User: The target is a helix-turn-helix protein from Micrococcales: MYSEIRLPPGEALWRSNGSAGGVVIPADGCVDLILRDGQEAVAGPSTRWLASGPDGANGSFGLRFPPGRARHLLGVDLHRVADQIVLLEDLVNRGRAMQLREAMIPLEAGPGPTSALSLIAAEVAGSSRWSEAVRRAAFEEAPAKDVSATMSGSDRSFRRRMLATFGYGYATLVRLERARRAQWLLRSGSTIAAAAAETGFADQPHLSREFRRLVGRSPAQFAASSA
The starting nanobody, numbered sequentially along its chain: QVQLQESGGGLEQPGGSLRLSCATSGVSVRNRRMGWYRQAPGKQRELVATFNVVGIADYADFVEGRFTISRDNAKNTVYLQMNGLRPEDTAVYYCHARTISRGDFQVYDYWGQGTQVTVSS

Backbone model:
Amino acid sequence: MYSEIRLPPGEALWRSNGSAGGVVIPADGCVDLILRDGQEAVAGPSTRWLASGPDGANGSFGLRFPPGRARHLLGVDLHRVADQIVLLEDLVNRGRAMQLREAMIPLEAGPGPTSALSLIAAEVAGSSRWSEAVRRAAFEEAPAKDVSATMSGSDRSFRRRMLATFGYGYATLVRLERARRAQWLLRSGSTIAAAAAETGFADQPHLSREFRRLVGRSPAQFAASSA
Amino acid sequence: QVQLQESGGGLEQPGGSLRLSCATSGVSVRNRRMGWYRQAPGKQRELVATFNVVGIADYADFVEGRFTISRDNAKNTVYLQMNGLRPEDTAVYYCHARTISRGDFQVYDYWGQGTQVTVSS
């Protein structure tokens, strides 16, 4: 019922049919543009797990942006919509809402080499260098002080730019990246102990606390539901 | 339960001023689509002013710079400052809030009971 295709810039085009809702969705720090029953919505960057809504009558369709990739496309400080779902028309001006709606409608039928994808790719490329460097630093768990000195020159300016670009702070990004890697390891058949050791959690209890907070399930529950 | 309660309407002379208030409970006015609409007798309800989710204001063309929408997040209240009042501004003014449910993606529109503004001719 759920499927997704990775687009060349790194965004994911996804589709869901027949869900009654209530599915636990892990926090991923990503922004989604969602088309459902003729309505366009933005799911702001998620920093907490959530229960999904039901699918539309003809299914639900969305475009997911990796952390830090959607700010220029939407033209808003993403902190303002973190952990929220809002209508696209209530977030961006009318011209932008129409532009994004027109880009999404052809993608509903399936991705193709279209000018709509070129528009999205151009917007993302123009704003991605800084955010990709920050994501790399978070994946490596670089200390926040070192990243702020390198990327912005002061802790205050770095925090401000993080909130605008990602919708959350650097420490949250580190936790989200760590949890994402642990999820991948568990889906790939790693033991809970191995996943904790390989992803920088102090121990299994630490992994379990973070999983309940960010993923909405224990590591054991998550591993069982995925396979 | 979301509740919107308007106040501040009344009778005014042309060129006068009124400040409408919308006390809101059940939802925060912060980071939310909020607005003022009006309805004259025999006419459809029409938009006057809005805040979008990020606090950008937009106004109907007939406002012509005379009205200002604002909010006080601490008091959870939205205002409409109305200056340069004209007889054509005579209407019931309604506060509006829009929510979208995370659980079902349903859009809910909430309205106050309205406050009468009358501008003598």
């Amino acid at each position: 019922m759920y499927s997704e295709i990775r687009l060349p810039p790194g965004e994911a085009l996804w589709r869901s049919n027949g869900s009654a809702g209530g599915v636990v969705i892990p926090a991923d720090g990503c922004v989604d543009l969602i088309l459902r029953d003729g309505q366009e919505a933005v799911a702001g960057p998620s920093t907490r797990w959530l229960a999904s809504g039901p699918d539309g009558a003809n299914g639900s369709f969305g475009l997911r942006f990796p952390p830090g990739r959607a700010r220029h496309l939407l033209g808003v400080d993403l902190h303002r919509v973190a952990d929220q779902i809002v209508l696209l028309e209530d977030l961006v001006n009318r011209g932008r809402a129409m532009q994004l709606r027109e880009a999404m409608i052809p993608l509903e039928a399936g991705p193709g080499p279209t000018s709509a994808l070129s528009l999205i790719a151009a917007e993302v490329a123009g704003s991605s260098r800084w955010s990709e460097a920050v994501r790399r630093a978070a994946f490596e768990e670089a200390p926040a002080k070192d990243v702020s000195a390198t990327m912005s020159g002061s802790d205050r300016s770095f925090r401000r730019r993080m909130l605008a670009t990602f919708g959350y702070g650097y420490a949250t990004l580190v936790r989200l990246e760590r949890a994402r890697r642990a999820q991948w390891l568990l889906r790939s058949g790693s033991t809970i102990a191995a996943a904790a050791a390989e992803t920088g959690f102090a121990d299994q209890p630490h992994l379990s606390r973070e999983f309940r907070r960010l993923v909405g399930r224990s590591p054991a529950q998550f591993a069982a539901s995925s396979a | 339960q979301v509740q919107l309660q308007e106040s501040g309407g009344g009778l005014e002379q042309p060129g006068g001023s009124l400040r409408l208030s919308c006390a809101t409970s059940g939802v925060s006015v912060r980071n939310r689509r909020m607005g003022w609409y009006r309805q004259a007798p025999g006419k459809q309800r029409e938009l006057v002013a809005t805040f979008n989710v990020v606090g950008i204001a937009d106004y109907a063309d007939f406002v012509e710079g005379r009205f200002t929408i604002s909010r006080d997040n601490a008091k959870n209240t939205v205002y409409l400052q109305m200056n340069g009042l004209r007889p054509e501004d005579t209407a019931v003014y309604y506060c509006h809030a829009r929510t979208i449910s995370r659980g079902d993606f349903q859009v809910y529109d909430y309205w106050g009971q309205g406050t009468q503004v009358t501008v003598s001719s």

Model: Every structure and binding outcome here is computed, with no experiment behind it.

User: In the binder's CDR3, D104 grazes target R36, G53 and P54, while F105 rests against target I34, R36, A41, G53 and I85. Is D104F+F105P a good idea or a bad idea for binding?

Model: Bad idea; predicted binding drops sharply, and no reliable pose emerges. Proline removes a broad aromatic contact and constrains the backbone, which may disturb the loop, though D104F could also be responsible. The starting design remains the running best.

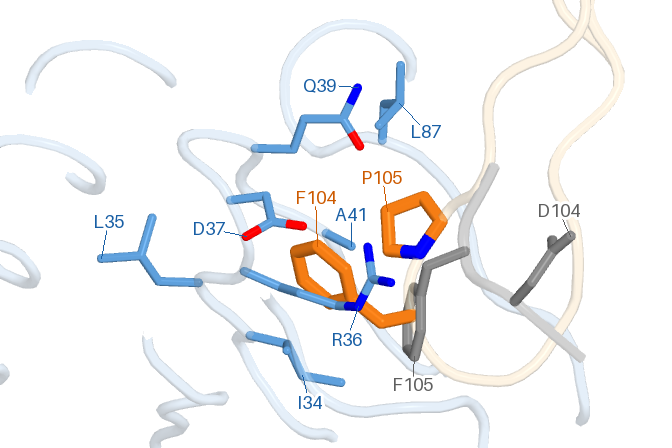
D104F+F105P overlaid on the earlier pose near target I34, R36 and A41, with old side chains gray, new ones orange and target residues blue. Dashes in these pictures mark polar contacts in a single prediction; the text follows the consensus of the predictions, so the two can differ.

User: Binder R98 lies against target L87 and forms salt bridges with E89 and D90, while binder Q106 has no lasting contact. Is binding enhanced by the R98K+Q106N variant?

Model: No, it is predicted to be greatly diminished, with no dependable pose. Lysine keeps the charge but may be unable to span two carboxylates as arginine's guanidinium group does. Q106N's share is unknown.

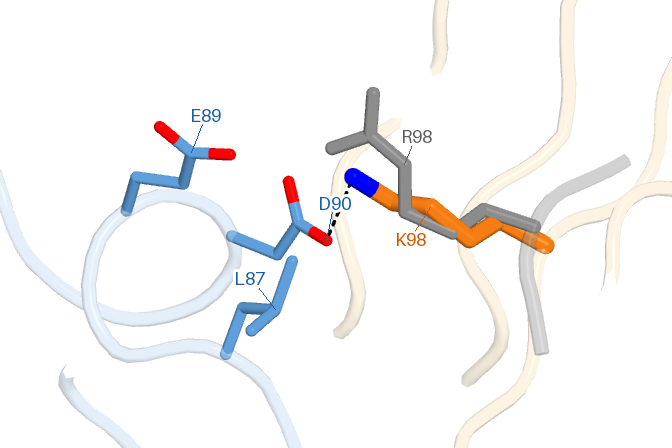
R98K beside target L87, E89 and D90.

User: Binder I100 touches only target I85, and F105 covers the patch around target R36. Is binding impaired by I100M+F105D?

Model: Not at all; predicted binding is enhanced, and this becomes the running best. M100 reaches target A41, I85, V86 and L87, as its flexible chain seems to follow the hydrophobic strand surface. D105 touches fewer residues than phenylalanine did, but keeps R36 and I85 and adds a salt bridge to R36. Either substitution could supply the gain.

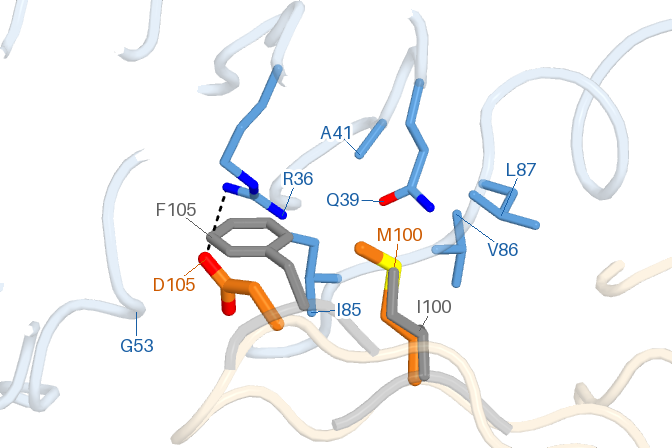
I100M+F105D among target R36, A41, I85, V86 and L87.

User: Binder N52, in CDR2, now just brushes target D90 and L91, and binder D104 brushes target G53 and P54. If you tried N52D+D104L, what outcome would you anticipate?

Model: A steep predicted decline, without a credible pose. D52 would put a negative charge next to target D90, which probably repels it. This is also another loss involving a hydrophobic residue at 104, so the cause stays open.

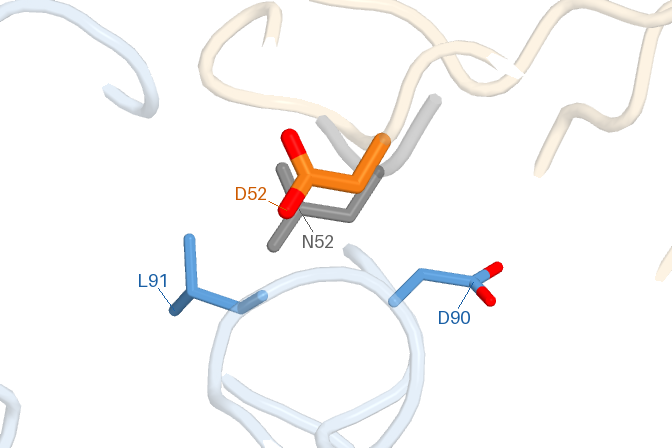
N52D beside target D90 and L91.

User: Binder I56 has no regular partner, and D105 contacts target I85 and pairs with R36. Can I order I56R+D105Y without worrying about losing binding?

Model: Going by the prediction, yes: binding should hold about steady. R56 only skims target V92 and N93. Y105 gives up the salt bridge but lies against target R36, G53 and I85, and binder R102 gains a backbone hydrogen bond with G53. These gains may simply offset the lost charge pair. The running best stays I100M+F105D.

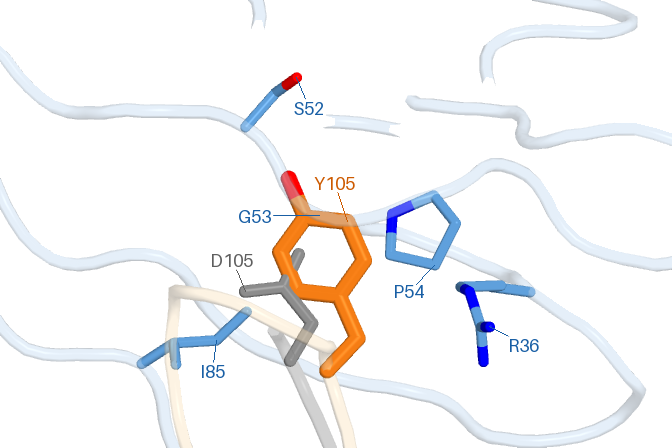
D105Y near target R36, G53 and I85.

User: Binder S28 and R30, in CDR1, make no consistent contact. V54 touches target V76 and R80, with a backbone hydrogen bond to R80, and G103 grazes target A51, S52 and G53. Would S28P+R30W+V54A+G103A be expected to raise or lower binding?

Model: Raise it, according to the prediction, and all four carry forward into the running best. W30 settles against target H79 and R80 and hydrogen bonds to R80 through its backbone. A54 retains V76 and its own bond to R80, while P28 stays clear of the target and A103 remains marginal.

Binder N31 trades its hydrogen bond to target R80 for a backbone one to Q84, R98 loses target L87, and D105 loses target I85. Tryptophan is a plausible contributor, since its broad ring suits histidine and arginine neighbors, but no substitution is isolated.

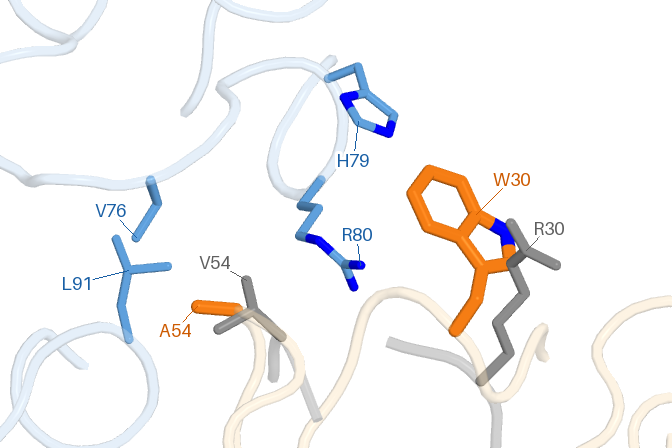
R30W and V54A near target V76, H79 and R80.

User: Binder A54 contacts target V76 and R80, R98 pairs with target D90, D104 skims target G53 and P54, and V107 rests on target L87. What about A54S+R98N+D104I+V107E, good idea or bad?

Model: Bad idea; predicted binding falls heavily and the pose becomes uncertain. N98 cannot form the salt bridge, and E107 would place an acid against L87, near the target's acidic E89 and D90. Both are plausible causes among four simultaneous changes.

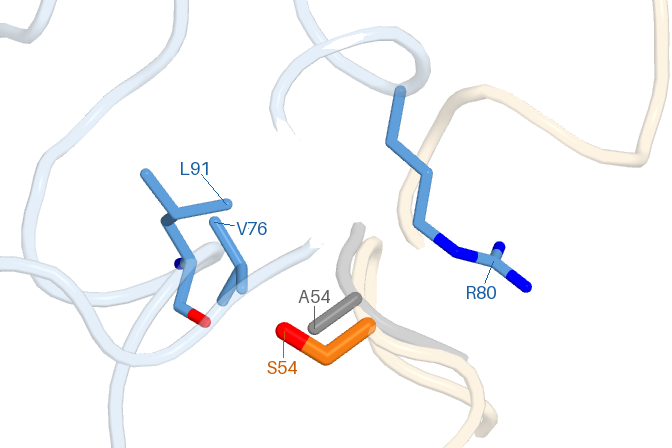
A54S overlaid on the earlier pose near target V76, R80 and L91.

User: With binder A54 still against target V76 and R80, and V107 against target L87, is binding enhanced by A54K+V107F?

Model: No, the model has it strongly diminished. K54 keeps the bond to target R80, touches G75, V76 and L91, and hydrogen bonds to the backbone of L74 and G75. F107 spreads over target A41, I85, V86 and L87, while binder M100 loses all of these but I85. The ring may be displacing methionine, and lysine may sit poorly so near R80. New contacts need not mean a better fit.

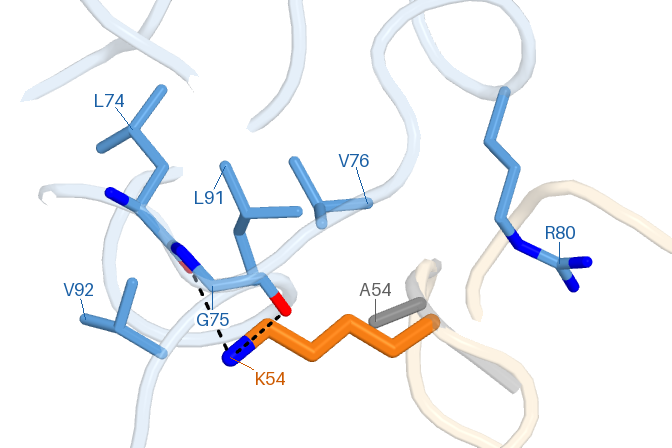
A54K near target L74, G75, V76, R80 and L91.

User: Binder V53 nestles against target V86, D90 and L91, sharing a backbone hydrogen bond with D90, and A54 bonds to target R80 beside V76. Is binding impaired by V53A+A54L?

Model: Yes, severely impaired in the prediction. A53 keeps the D90 bond and L91 and gains a backbone bond to target R80, but loses V86. L54 touches target V76, V92 and N93 and no longer bonds to R80. Alanine probably underfills one hydrophobic spot while leucine shifts the loop at the other.

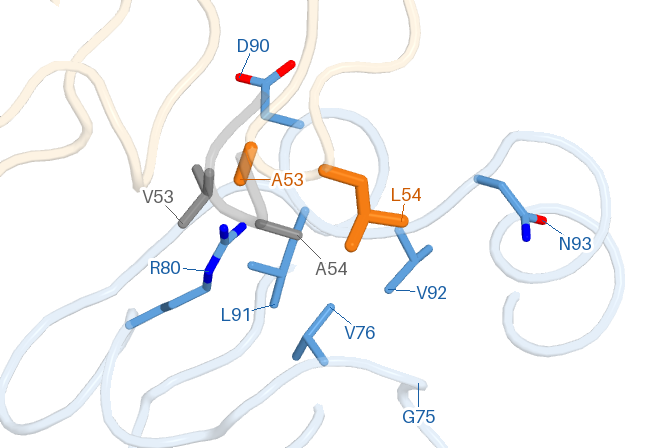
V53A+A54L near target V76, R80, D90, L91, V92 and N93.

User: Binder R33 forms a salt bridge with target D90, which V53 also contacts along with V86 and L91. What would you anticipate from R33D+V53T?

Model: A large predicted decline, with no trustworthy pose. D33 would turn attraction to D90 into repulsion, and threonine, although shaped like valine, would bring a hydroxyl into hydrophobic surroundings. Either could do the damage.

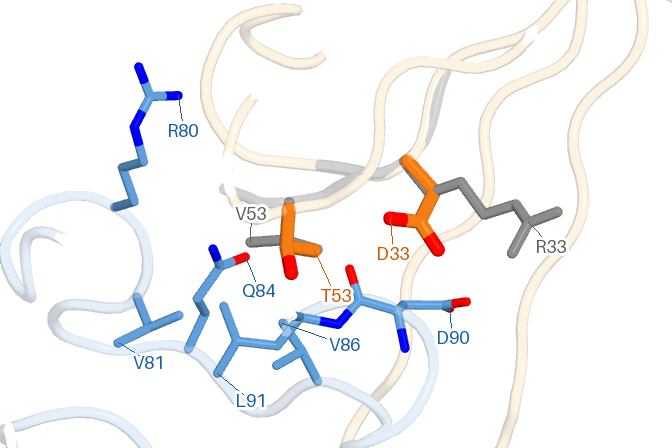
R33D+V53T overlaid on the earlier pose near target V86, D90 and L91.

User: Binder W30 leans on target H79 and R80, and binder R102 on target L50, Q84 and I85. Can I order W30M+R102E without risking binding?

Model: No, predicted binding drops a long way. M30 holds no lasting contact, and E102 only grazes target A51, G53, D83, Q84 and I85. Two contact patches weaken together. Methionine probably lacks the flat surface needed at 30, and glutamate may be repelled by target D83.

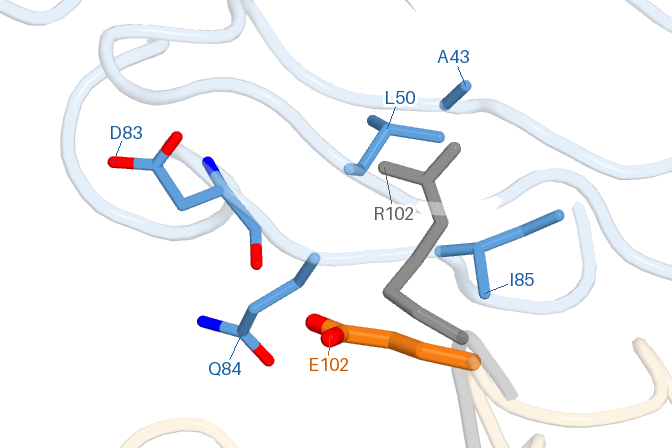
R102E near target L50, D83, Q84 and I85.

User: Binder G55 lightly touches target R80, and R98 has its salt bridge to target D90. Relative to the running best, would G55T+R98P raise or lower binding?

Model: Lower it greatly, by the prediction, and no convincing pose is found. Proline removes the charge and a backbone hydrogen bond donor at the base of CDR3. Threonine may also strain a CDR2 turn that suits glycine.

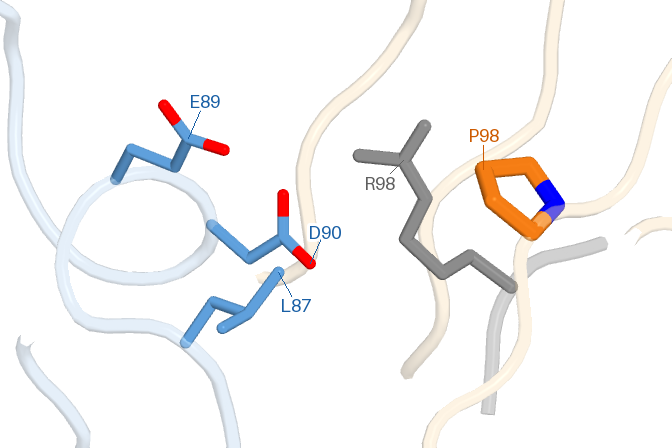
R98P beside target L87, E89 and D90.

User: Binder M100 spans target A41, I85, V86 and L87, and V107 also touches L87. Is M100F+V107M a good or bad idea?

Model: Bad idea; modelled binding is much weaker. F100 retains only I85, M107 stays on L87, and binder D105 packs less closely against target R36. Two bulkier side chains may crowd this surface. The earlier variant that enlarged 107 also lost heavily, though it too carried another substitution.

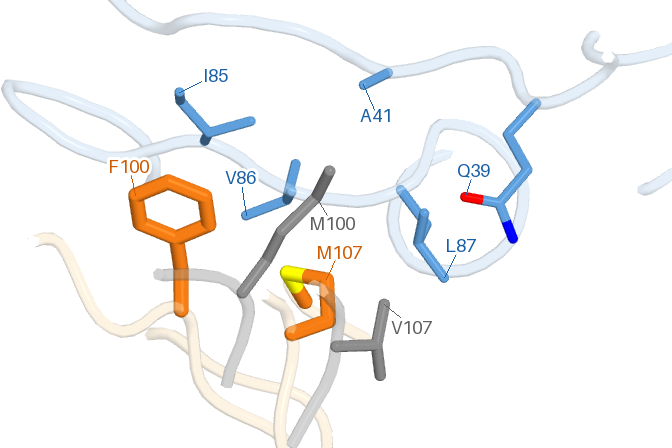
M100F+V107M near target A41, I85, V86 and L87.

User: Binder R32 only just reaches target Q84, and M100 covers that same strand surface. Is binding enhanced by R32K+M100H?

Model: No, predicted binding is essentially unaltered, so the running best stands. K32 hydrogen bonds to Q84, and H100 touches only target I85. New hydrogen bonds from binder N31 and R102 to the backbone of target R80 and G53, respectively, may compensate. Since H100 sheds the same contacts as F100, that loss alone does not explain the previous variant's decline.

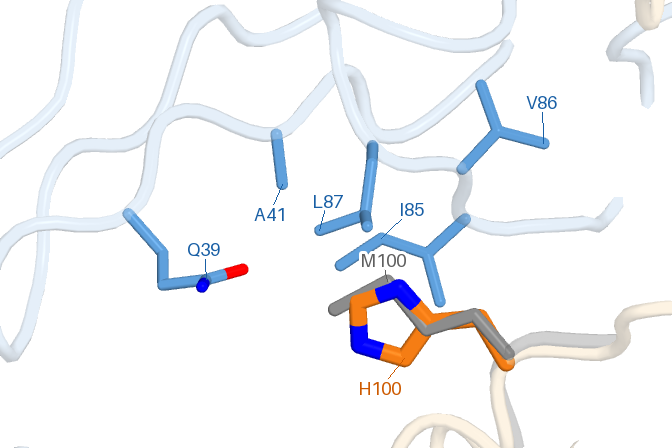
M100H near target A41, I85, V86 and L87.

User: Binder R98 pairs with target D90, and R102 lies along target L50, Q84 and I85. Is binding impaired by R98L+R102N?

Model: Yes, it is predicted to be badly impaired, with no settled pose. Leucine cannot pair with D90, and asparagine is probably too short to cover what R102 does. Every variant replacing R98 has lost its pose, which suggests that arginine matters there, although each also changed something else.

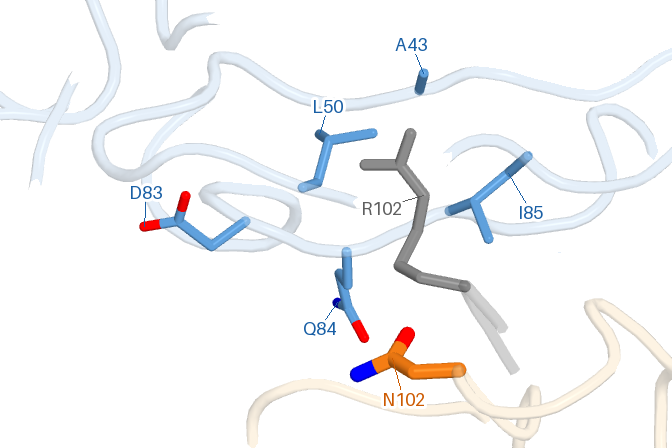
R102N overlaid on the earlier pose near target L50, Q84 and I85.

User: In the current running best, binder I56 has no steady partner and D105 contacts only target R36, with a salt bridge. If you tried I56R+D105Y on this background, what would you anticipate?

Model: A predicted improvement, making this the running best. R56 now rests on target N93, Y105 covers target R36, G53, P54 and I85, and binder R102 again gains the backbone bond with G53. The same pair was neutral before S28P+R30W+V54A+G103A. Perhaps tyrosine adds more now that aspartate has lost I85, though R56's closer contact could also count.

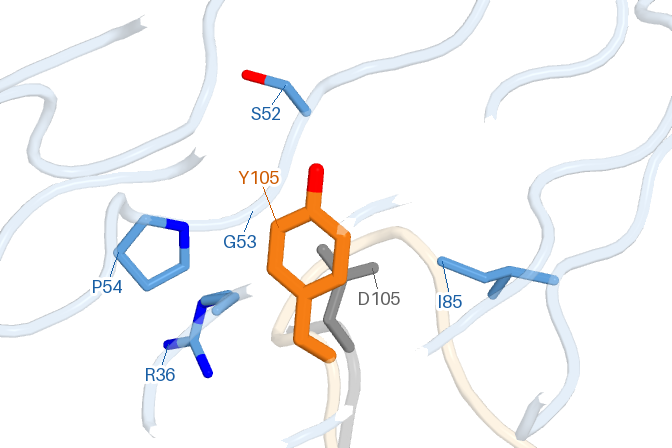
D105Y near target R36, G53, P54 and I85.

User: Which design is best overall, and what does this target want from a binder?

Model: That last variant, which carries S28P+R30W+V54A+I56R+I100M+G103A+F105Y relative to the start. It has a confidently modelled interface and far better predicted binding than the starting design: QVQLQESGGGLEQPGGSLRLSCATSGVPVWNRRMGWYRQAPGKQRELVATFNVAGRADYADFVEGRFTISRDNAKNTVYLQMNGLRPEDTAVYYCHARTMSRADYQVYDYWGQGTQVTVSS

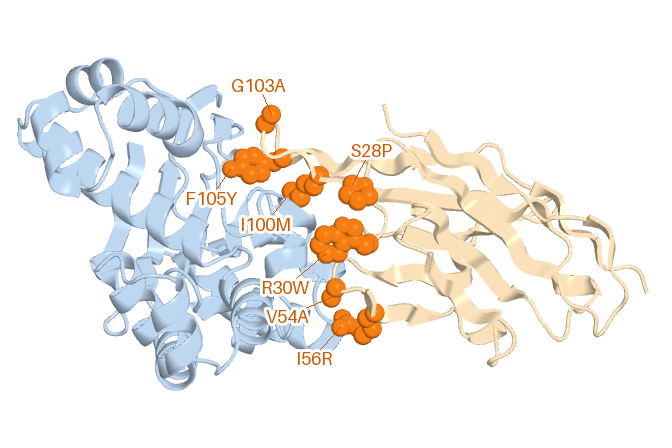
The whole final complex, with the target pale blue, the binder pale orange and side chains that differ from the start as orange spheres.

Model: The predictions favor arginines at binder 33 and 98 facing the target's acidic D90 and E89, with neutral N52 alongside. They favor valine at 53 against target V86 and L91, a small residue at 54 whose backbone bonds to target R80, and tryptophan at 30 against target H79 and R80.

On the target's strands, they favor flexible M100 over A41 and I85 to L87, with compact V107 beside it and long R102 across L50 and I85. Histidine at 100 is tolerated alongside R32K. At 105, aspartate and tyrosine both suit target R36, with tyrosine ahead in the final background when paired with R56.

The predictions disfavor acids near target D83 or D90, replacing R98, long side chains at 54, extra bulk at 107, hydrophobic residues at 104 and proline at 98 or 105. Every variant combines substitutions, so these preferences for single positions remain inferences.